# A minibinder interface on the ribonuclease VapC

The site on VapC from a Thermoleophilaceae bacterium mixes aromatic and aliphatic side chains with exposed backbone, acids and arginines. A binder has to cover the nonpolar surface while compensating any polar group it takes away from water.

Target sequence: MISPDTSVLIAGFVPTHPFHSRAARRLAAVRRDGRLVAHTLAETYAVLTAPGGPYRAGPEAVVDYLEQFLGRPPAALSGSAYADHVRRLSRLALVGGAVYDALIALTATDAGATLVSLDRRAARSYRACGVEAELLN

Starting binder, 73 residues: EPYFFFFNPDLERRARAALRRLLRRGELTPERIEAALRRAAAESGKAHVADTYIGLFRRAGKLTAESFAALLA

This is the structural model for those sequences.
């Protein structure tokens, strides 16, 4: 099964996005047999609704969109698994904002999902923690 | 294959049908595109999404006859 990161979910939401068609096609597969990482769900909502951002989407429109990918509960780490993964990141010298990308990748792996991404920078962080994402670009 | 209203097949079908009628009549204007999208959303019980999607097209400079004609091709 597959899990889209924030980059794919934004592209699917925004019909004018350069990769909209590719994202929408992969998100159709996510709706049938996929799972969101809980952090990705929250991040997508935050980015799309941000008042100072480029999208300024209505909260209800974003929820209406995201609901279509919640056939399975979002994947989340237990408190103990979360702590264990953070300890592992310290040994890999993953720091700053890259921590969130790494936690998304590790959460998807623990849930048995393959990440799909349009964000090559994030994909380098995924690879640094041993996770290979399917890139759409 | 682009969606005006992502994963809303009934809403998407209604919007495309209305926009195609406008295109055939040579009436595909920004004002009529906006009205067609709002009507399709309302008829599908999803009036709350229309402003968001119209805004996305407008802020991208794509709320135009040319852009929508290309999407309908």
């Amino acid at each position: 099964m597959i899990s889209p990161d924030t980059s794919v979910l934004i592209a699917g939401f925004v019909p004018t996005h350069p990769f909209h068609s590719r994202a929408a096609r992969r998100l159709a597969a996510v709706r049938r047999d996929g799972r969101l990482v809980a952090h990705t769900l929250a991040e997508t909502y935050a980015v799309l609704t941000a008042p100072g951002g480029p999208y300024r989407a209505g909260p209800e429109a974003v929820v209406d969109y995201l609901e279509q990918f919640l056939g399975r509960p979002p994947a989340a780490l237990s408190g103990s698994a979360y702590a264990d993964h953070v300890r592992r990141l310290s040994r890999l010298a993953l720091v700053g904002g890259a921590v969130y990308d790494a936690l998304i990748a590790l959460t998807a792996t623990d849930a048995g999902a393959t990440l799909v991404s349009l964000d090559r920078r994030a994909a380098r962080s995924y690879r640094a923690c041993g996770v290979e994402a399917e890139l759409l670009n | 294959e682009p969606y005006f209203f992502f994963f809303n097949p009934d809403l998407e079908r209604r919007a495309r049908a209305a926009l195609r009628r406008l295109l055939r009549r040579g009436e595909l204007t920004p004002e009529r595109i906006e009205a067609a999208l709002r009507r399709a959303a309302a008829e599908s019980g999803k009036a709350h999404v229309a402003d968001t999607y119209i805004g996305l097209f407008r802020r991208a400079g794509k709320l135009t006859a040319e852009s929508f004609a290309a999407l309908l091709a």

The binder meets the site mainly with its N-terminal loop and helix 3. Every structure and binding outcome here is computed, and none is measured. Each step mutates the binder and is compared with the reference, the best design up to that point.

## The acidic edge and the N-terminus

Step 1 puts tryptophan in place of His48, a helix 3 residue resting against the target's Glu60. The mutation leaves the predicted hold on the target looser, so the starting design remains the reference. Trp48 still lies on Glu60, but the binder's Leu56 loses the target's Val14. The larger ring may shift the helix without gaining anything from its acidic neighbour.

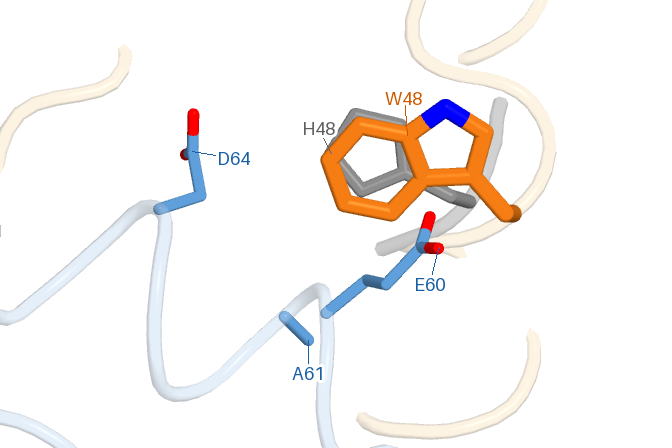
Tryptophan in place of His48 near the target's Glu60, Ala61 and Asp64, with the old side chain gray, the new one orange and target residues blue. Dashes in these pictures mark polar contacts in a single prediction; the text counts only contacts that most of the models share.

Step 2 puts aspartate in place of Glu1 and proline in place of Phe4, which only graze the target's Arg25 and Pro15, respectively. The pair is predicted to benefit binding, and this design becomes the reference. Asp1 settles on the target's Ser21, Pro4 brushes its Pro15 and His20, and the binder's Pro2 gains packing on its Ala24 and Arg25. Proline may stiffen the loop in a useful shape, although neither mutation can be credited alone.

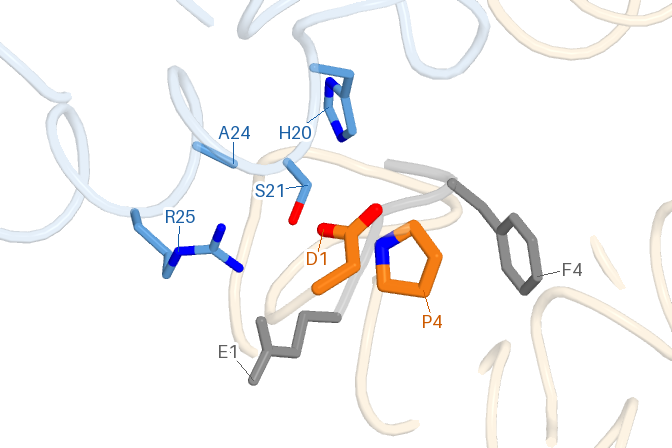
Aspartate in place of Glu1 and proline in place of Phe4, with the target's His20, Ser21, Ala24 and Arg25.

## Helix 3 and its flanking loops

Step 3 puts leucine in place of Phe57, which covers the target's Pro15 and Thr16, and arginine in place of Lys62, which also touches Thr16. This variant is predicted to bind far more loosely and is dropped. Arg62 keeps Thr16, but Leu57 reaches only Pro15, and the binder's Leu56 leaves the target's Val14 and Pro15. The missing ring is a plausible cause, though the mutations are not separated here.

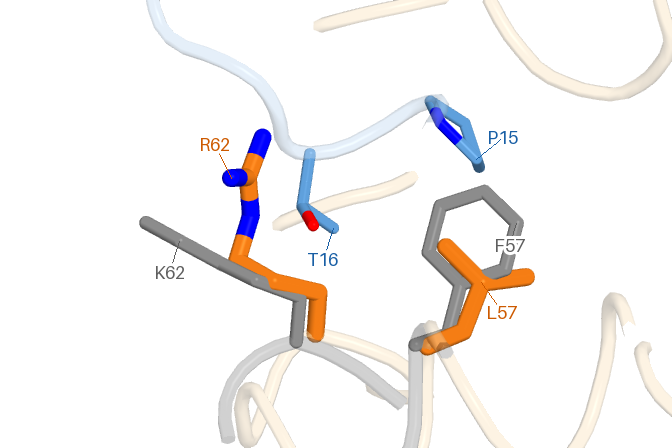
Leucine in place of Phe57 and arginine in place of Lys62, with the target's Pro15 and Thr16.

Step 4 returns to the ring on the target's Pro15 and Thr16, with threonine in place of Phe57. With threonine in the sequence, expected affinity is much lower, and the reference stands. Thr57 makes no lasting contact, and the binder also loses a hydrogen bond from His48 to the target's Asp64. Aromatic rings stack well on proline, and threonine is probably too short to substitute.

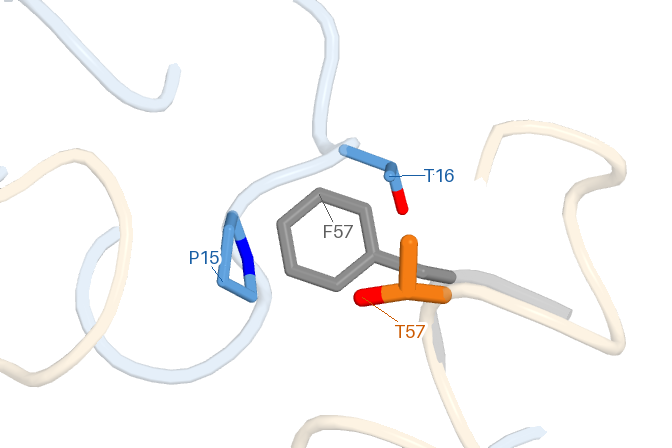
Threonine in place of Phe57, with the target's Pro15 and Thr16.

Step 5 puts asparagine in place of Thr52, which sits against the target's Phe13, Ala57 and Ala61 and hydrogen bonds to its Gly58 backbone. The modelled interaction weakens sharply, and threonine stays. Asn52 makes the same contacts, so they do not explain the result. Elsewhere, the binder's His48 loses its hydrogen bond and Leu56 loses packing, suggesting that an amide fits this largely nonpolar spot poorly and unsettles the helix.

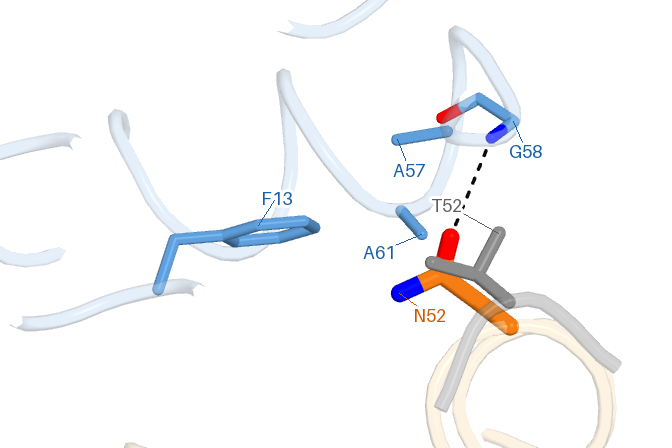
Asparagine in place of Thr52, with the target's Phe13, Ala57, Gly58 and Ala61.

Step 6 puts arginine in place of Lys46, a loop residue in a salt bridge with the target's Asp64. The predicted hold is about as it was, and the reference keeps lysine. Arg46 preserves the packing and the salt bridge, so either positive side chain seems to serve.

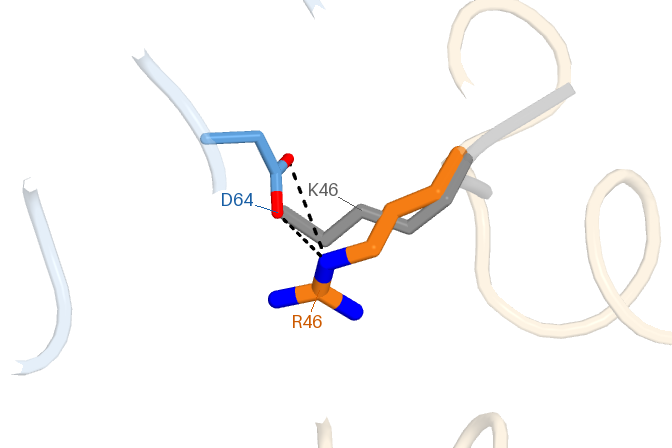
Arginine in place of Lys46, with the target's Asp64.

## The N-terminal loop

Step 7 puts arginine in place of Tyr3 and aspartate in place of Asn8. Tyr3 makes a backbone hydrogen bond to the target's His20 and both packs on and hydrogen bonds to its Arg31, while Asn8 skims its Gln68. The pair is predicted to be detrimental and is not kept. Arg3 barely reaches His20, Asp8 has no stable partner, and the binder's Asp1, Pro2 and Phe7 lose packing around the target's Ser21 and Ala24, although Phe7 finds other partners. Trading a ring beside Arg31 for a like charge may dislodge the loop, but Asp8 could contribute.

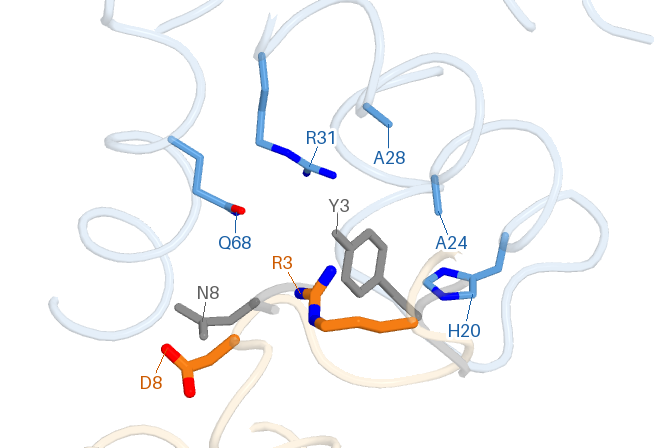
Arginine in place of Tyr3 and aspartate in place of Asn8, with the target's His20, Ala24, Ala28, Arg31 and Gln68.

Step 8 puts lysine in place of Phe7, which nestles among the target's Ala24, Leu27, Arg31, Tyr65 and Phe69 and makes a backbone hydrogen bond to its Gln68. Predicted binding is far looser, and the mutation is discarded. The binder has no reliable modelled position, so new contacts cannot be described. A charged amine is probably a poor replacement for a ring in this mostly hydrophobic pocket.

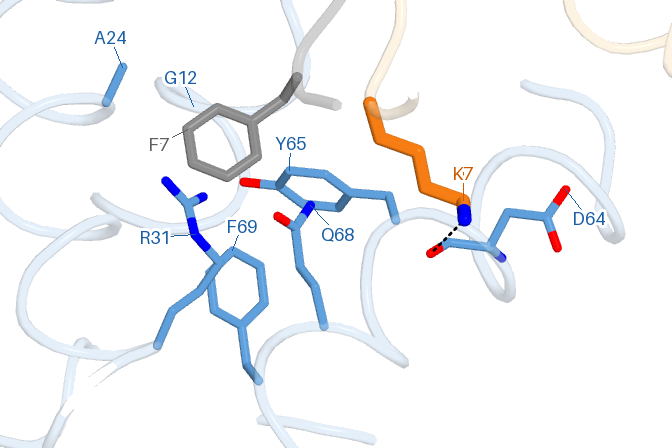
Lysine in place of Phe7, with target residues including Ala24, Arg31, Tyr65 and Phe69.

Step 9 puts glutamate in place of Phe5, which has only glancing contact with the target's Pro15. Computed affinity is much lower, so the reference is unchanged. Glu5 makes a backbone hydrogen bond to the target's Arg31, while the binder's Phe7 leaves the target's Ala24 and Leu27 and picks up its Phe13. The loop appears to rearrange, so position 5 may matter more for loop shape than for direct contact.

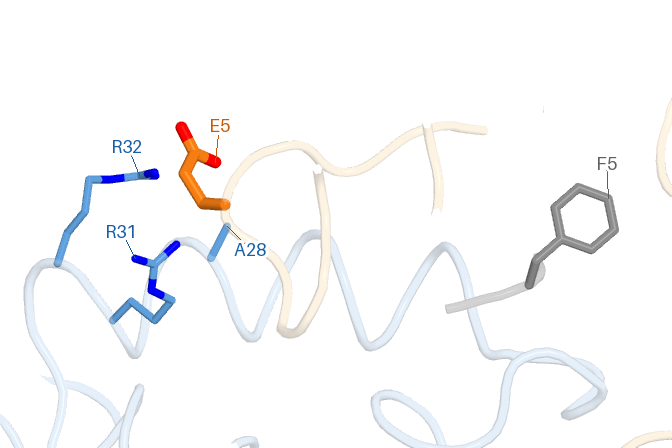
Glutamate in place of Phe5, with the old binder overlaid on the new pose, near the target's Ala28, Arg31 and Arg32.

## The face of helix 3

Step 10 puts tyrosine in place of Phe57, the ring over the target's Pro15 and Thr16. Once it is introduced, the predicted interaction weakens greatly, and phenylalanine stays. Tyr57 keeps these contacts, but the binder's Leu56 slips off the target's Val14 and Pro15. Together with the leucine and threonine variants, this suggests a close fit that needs a ring yet accommodates a hydroxyl poorly.

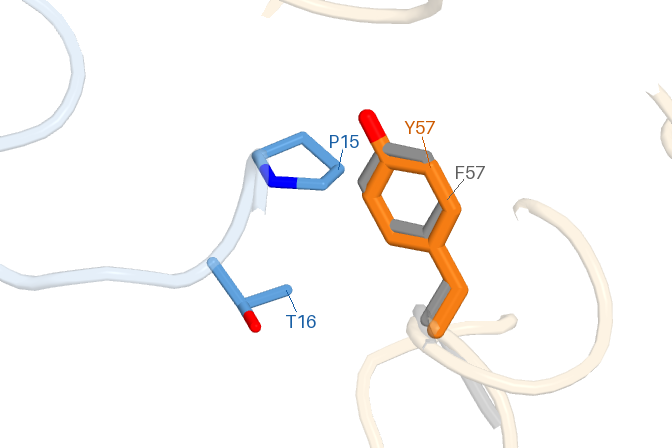
Tyrosine in place of Phe57, with the target's Pro15 and Thr16.

Step 11 puts tryptophan in place of Val49, which touches the target's Ala61 and Asp64. The mutation leaves the predicted hold tighter and joins Asp1 and Pro4 in the new reference. Trp49 keeps valine's partners, extends to the target's Tyr65 and hydrogen bonds to Asp64, while the binder's Tyr53 gains a hydrogen bond to the target's Phe13 backbone. The indole offers both a broad face and an NH donor, which apparently outweighs some packing lost by the binder's Lys46, Thr52 and Leu56.

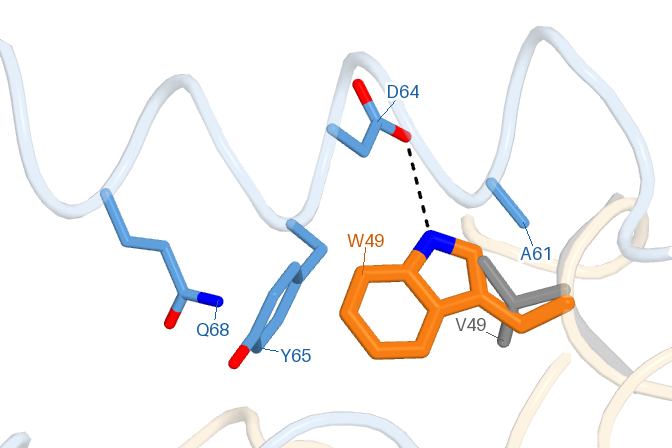
Tryptophan in place of Val49, with the target's Ala61, Asp64, Tyr65 and Gln68.

Step 12 puts threonine in place of Asp1, which rests on the target's Ser21, and valine in place of Leu56, which lies against its Phe13, Val14 and Tyr55. The pair is predicted to harm binding and is set aside. Thr1 adds a hydrogen bond to Ser21, but Val56 touches only the target's Pro15. Valine's shorter reach may be the cost, though the loss of charge at position 1 could also matter.

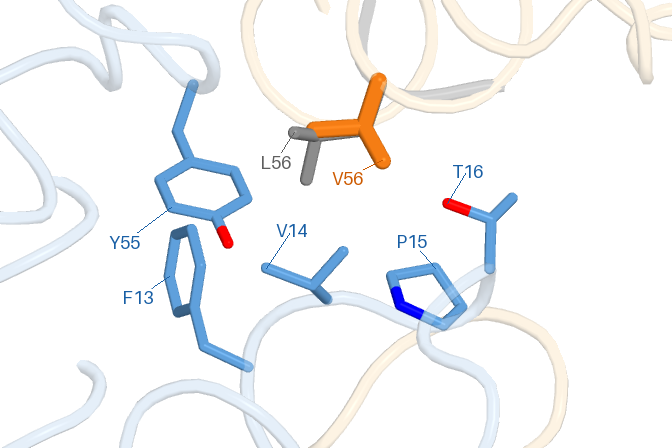
Valine in place of Leu56, with the target's Phe13, Val14, Pro15, Thr16 and Tyr55.

Step 13 puts aspartate in place of Thr52 and glutamine in place of Tyr53. Both old residues pack on the target's Phe13, with Thr52 also on its Ala57 and Tyr53 on its Pro15, and they hydrogen bond to its Gly58 and Phe13 backbone, respectively. The variant is expected to bind much more loosely, and the reference holds. Those backbone bonds survive, but neither new side chain packs on Phe13, and the binder's Trp49 loses its bond to the target's Asp64. Hydrogen bonds seem unable to make up for the lost nonpolar cover.

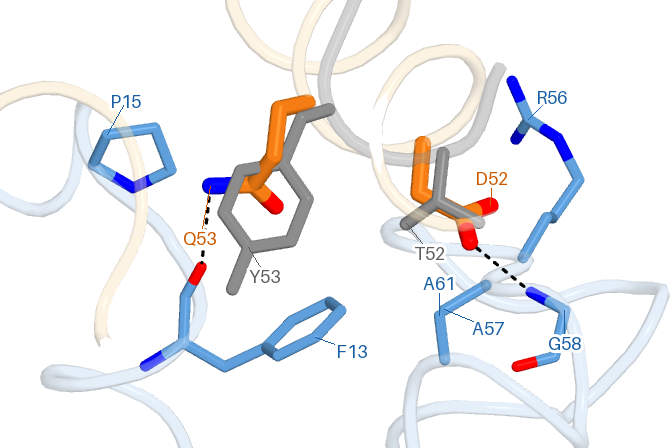
Aspartate in place of Thr52 and glutamine in place of Tyr53, with target residues including Phe13, Pro15, Ala57 and Gly58.

## Around the target's arginines and Asp64

Step 14 puts tryptophan in place of Pro9, a helix 1 residue leaning on the target's Arg31. Predicted affinity is lower, and proline is retained. Despite its size, Trp9 finds no steady contact. Proline may also help shape the passage from loop to helix.

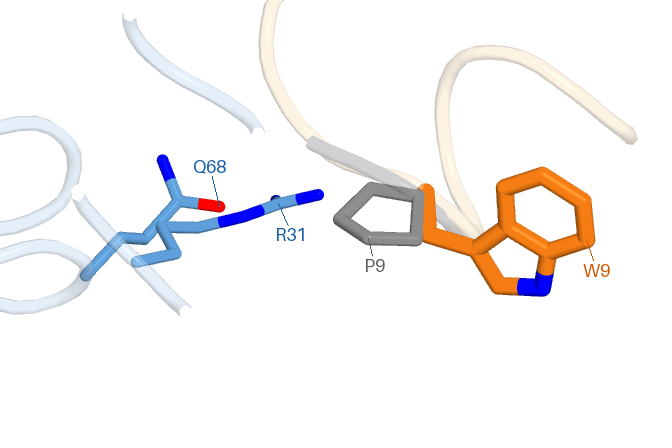
Tryptophan in place of Pro9, with the target's Arg31 and Gln68.

Step 15 puts isoleucine in place of Phe5, which grazes the target's Pro15, and glutamine in place of Arg59. That arginine hydrogen bonds to the target's Tyr55 backbone and packs against its like-charged Arg56. The modelled interaction persists essentially unaltered, and neither mutation is adopted. Ile5 still grazes Pro15, and Gln59 bonds to the target's Pro54 backbone instead. Relief of repulsion may offset the lost packing, while isoleucine may preserve the hydrophobic character that glutamate removes.

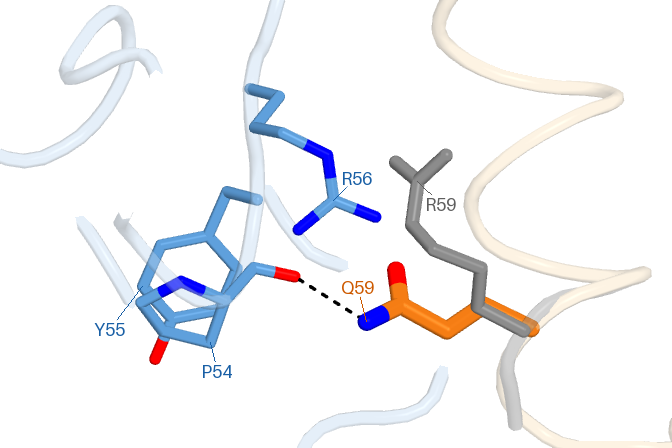
Glutamine in place of Arg59, with the target's Pro54, Tyr55 and Arg56.

Step 16 puts phenylalanine in place of Pro2, which lies on the target's Ala24 and Arg25, and asparagine in place of Trp49, which spans its Ala61, Asp64 and Tyr65. The predicted hold is far looser, and the pair is not carried forward. Phe2 keeps only Ala24, Asn49 keeps only Ala61, and the binder's Tyr3 loses its hydrogen bonds to the target's His20 and Arg31. Loop and helix both give up contacts, so either mutation may be responsible.

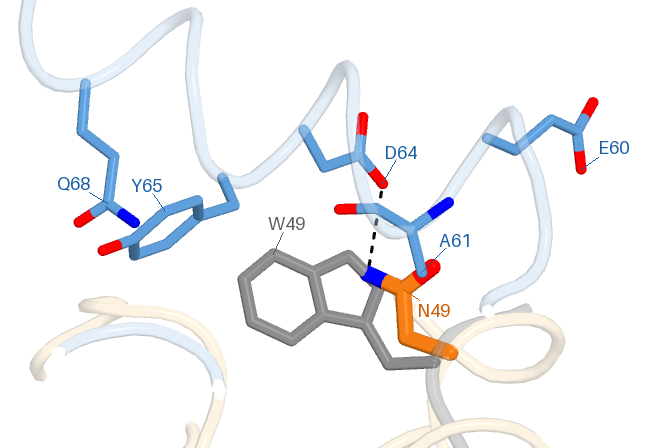
Asparagine in place of Trp49, with the target's Glu60, Ala61, Asp64, Tyr65 and Gln68.

Step 17 puts tryptophan in place of Arg59, which lies beside the target's Arg56 and bonds to its Tyr55 backbone. The mutation is predicted to be strongly detrimental, and arginine stays. Trp59 packs on the target's Pro54 and Arg56 but makes no hydrogen bond to the backbone. Since arginine and glutamine each make one, a flexible donor probably matters more here than charge or bulk.

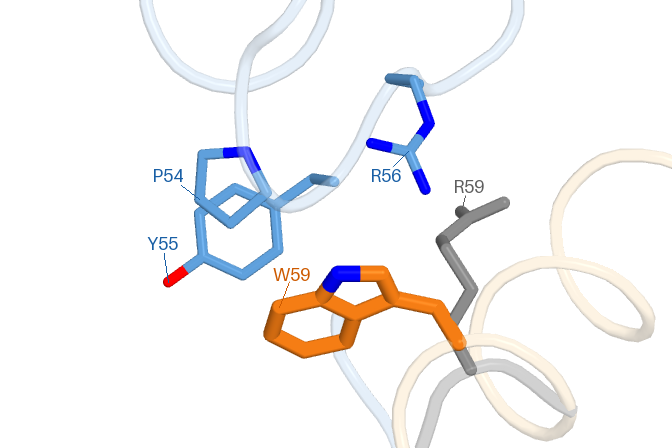
Tryptophan in place of Arg59, with the target's Pro54, Tyr55 and Arg56.

Step 18 puts tyrosine in place of Asp1, which touches the target's Ser21. The variant is predicted to bind more loosely and is not kept. Tyr1 spreads over the target's His20, Ser21 and Arg25, so contact alone does not explain the decline. A small acid may better suit a chain end near Arg25.

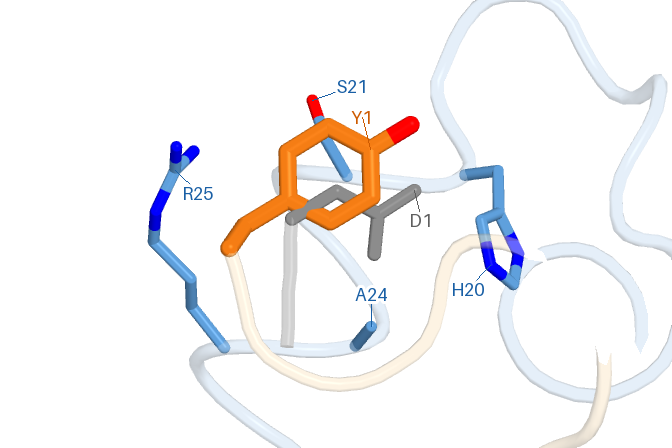
Tyrosine in place of Asp1, with the target's His20, Ser21, Ala24 and Arg25.

## The whole interface

The best design comes from step 11 and carries Asp1, Pro4 and Trp49. It has a confidently modelled interface and is predicted to bind far better than the starting design.

Final binder: DPYPFFFNPDLERRARAALRRLLRRGELTPERIEAALRRAAAESGKAHWADTYIGLFRRAGKLTAESFAALLA

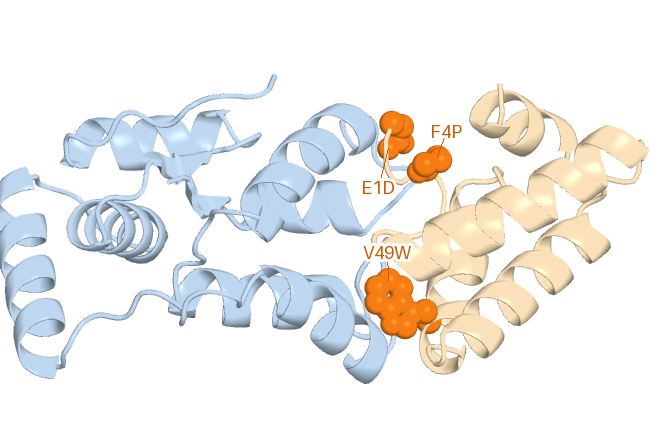
The final complex, with the target pale blue, the binder pale orange and side chains that differ from the start as orange spheres.

The predictions favor a binder with well-fitted nonpolar side chains in both loop and helix. In the loop, Phe7 fills the pocket by the target's Leu27, Tyr65 and Phe69, supported by the binder's Tyr3, Pro9, a hydrophobic residue at position 5, and Asp1 paired with Pro4. On helix 3, Thr52, Tyr53, Leu56 and Phe57 cover the target's stretch from Phe13 to Thr16, while Trp49 supplies both packing and a hydrogen bond at the target's Asp64. Binder position 46 accepts lysine or arginine, and position 59 appears to need a flexible hydrogen bond donor.

The predictions disfavor lysine at binder position 7, glutamate at 5, asparagine at 52, and smaller side chains or an added hydroxyl at 57. They also disfavor large aromatic replacements at 1, 9, 48 and 59. Added bulk is favored at position 49, where it reaches new nonpolar surface and satisfies a polar partner at the same time.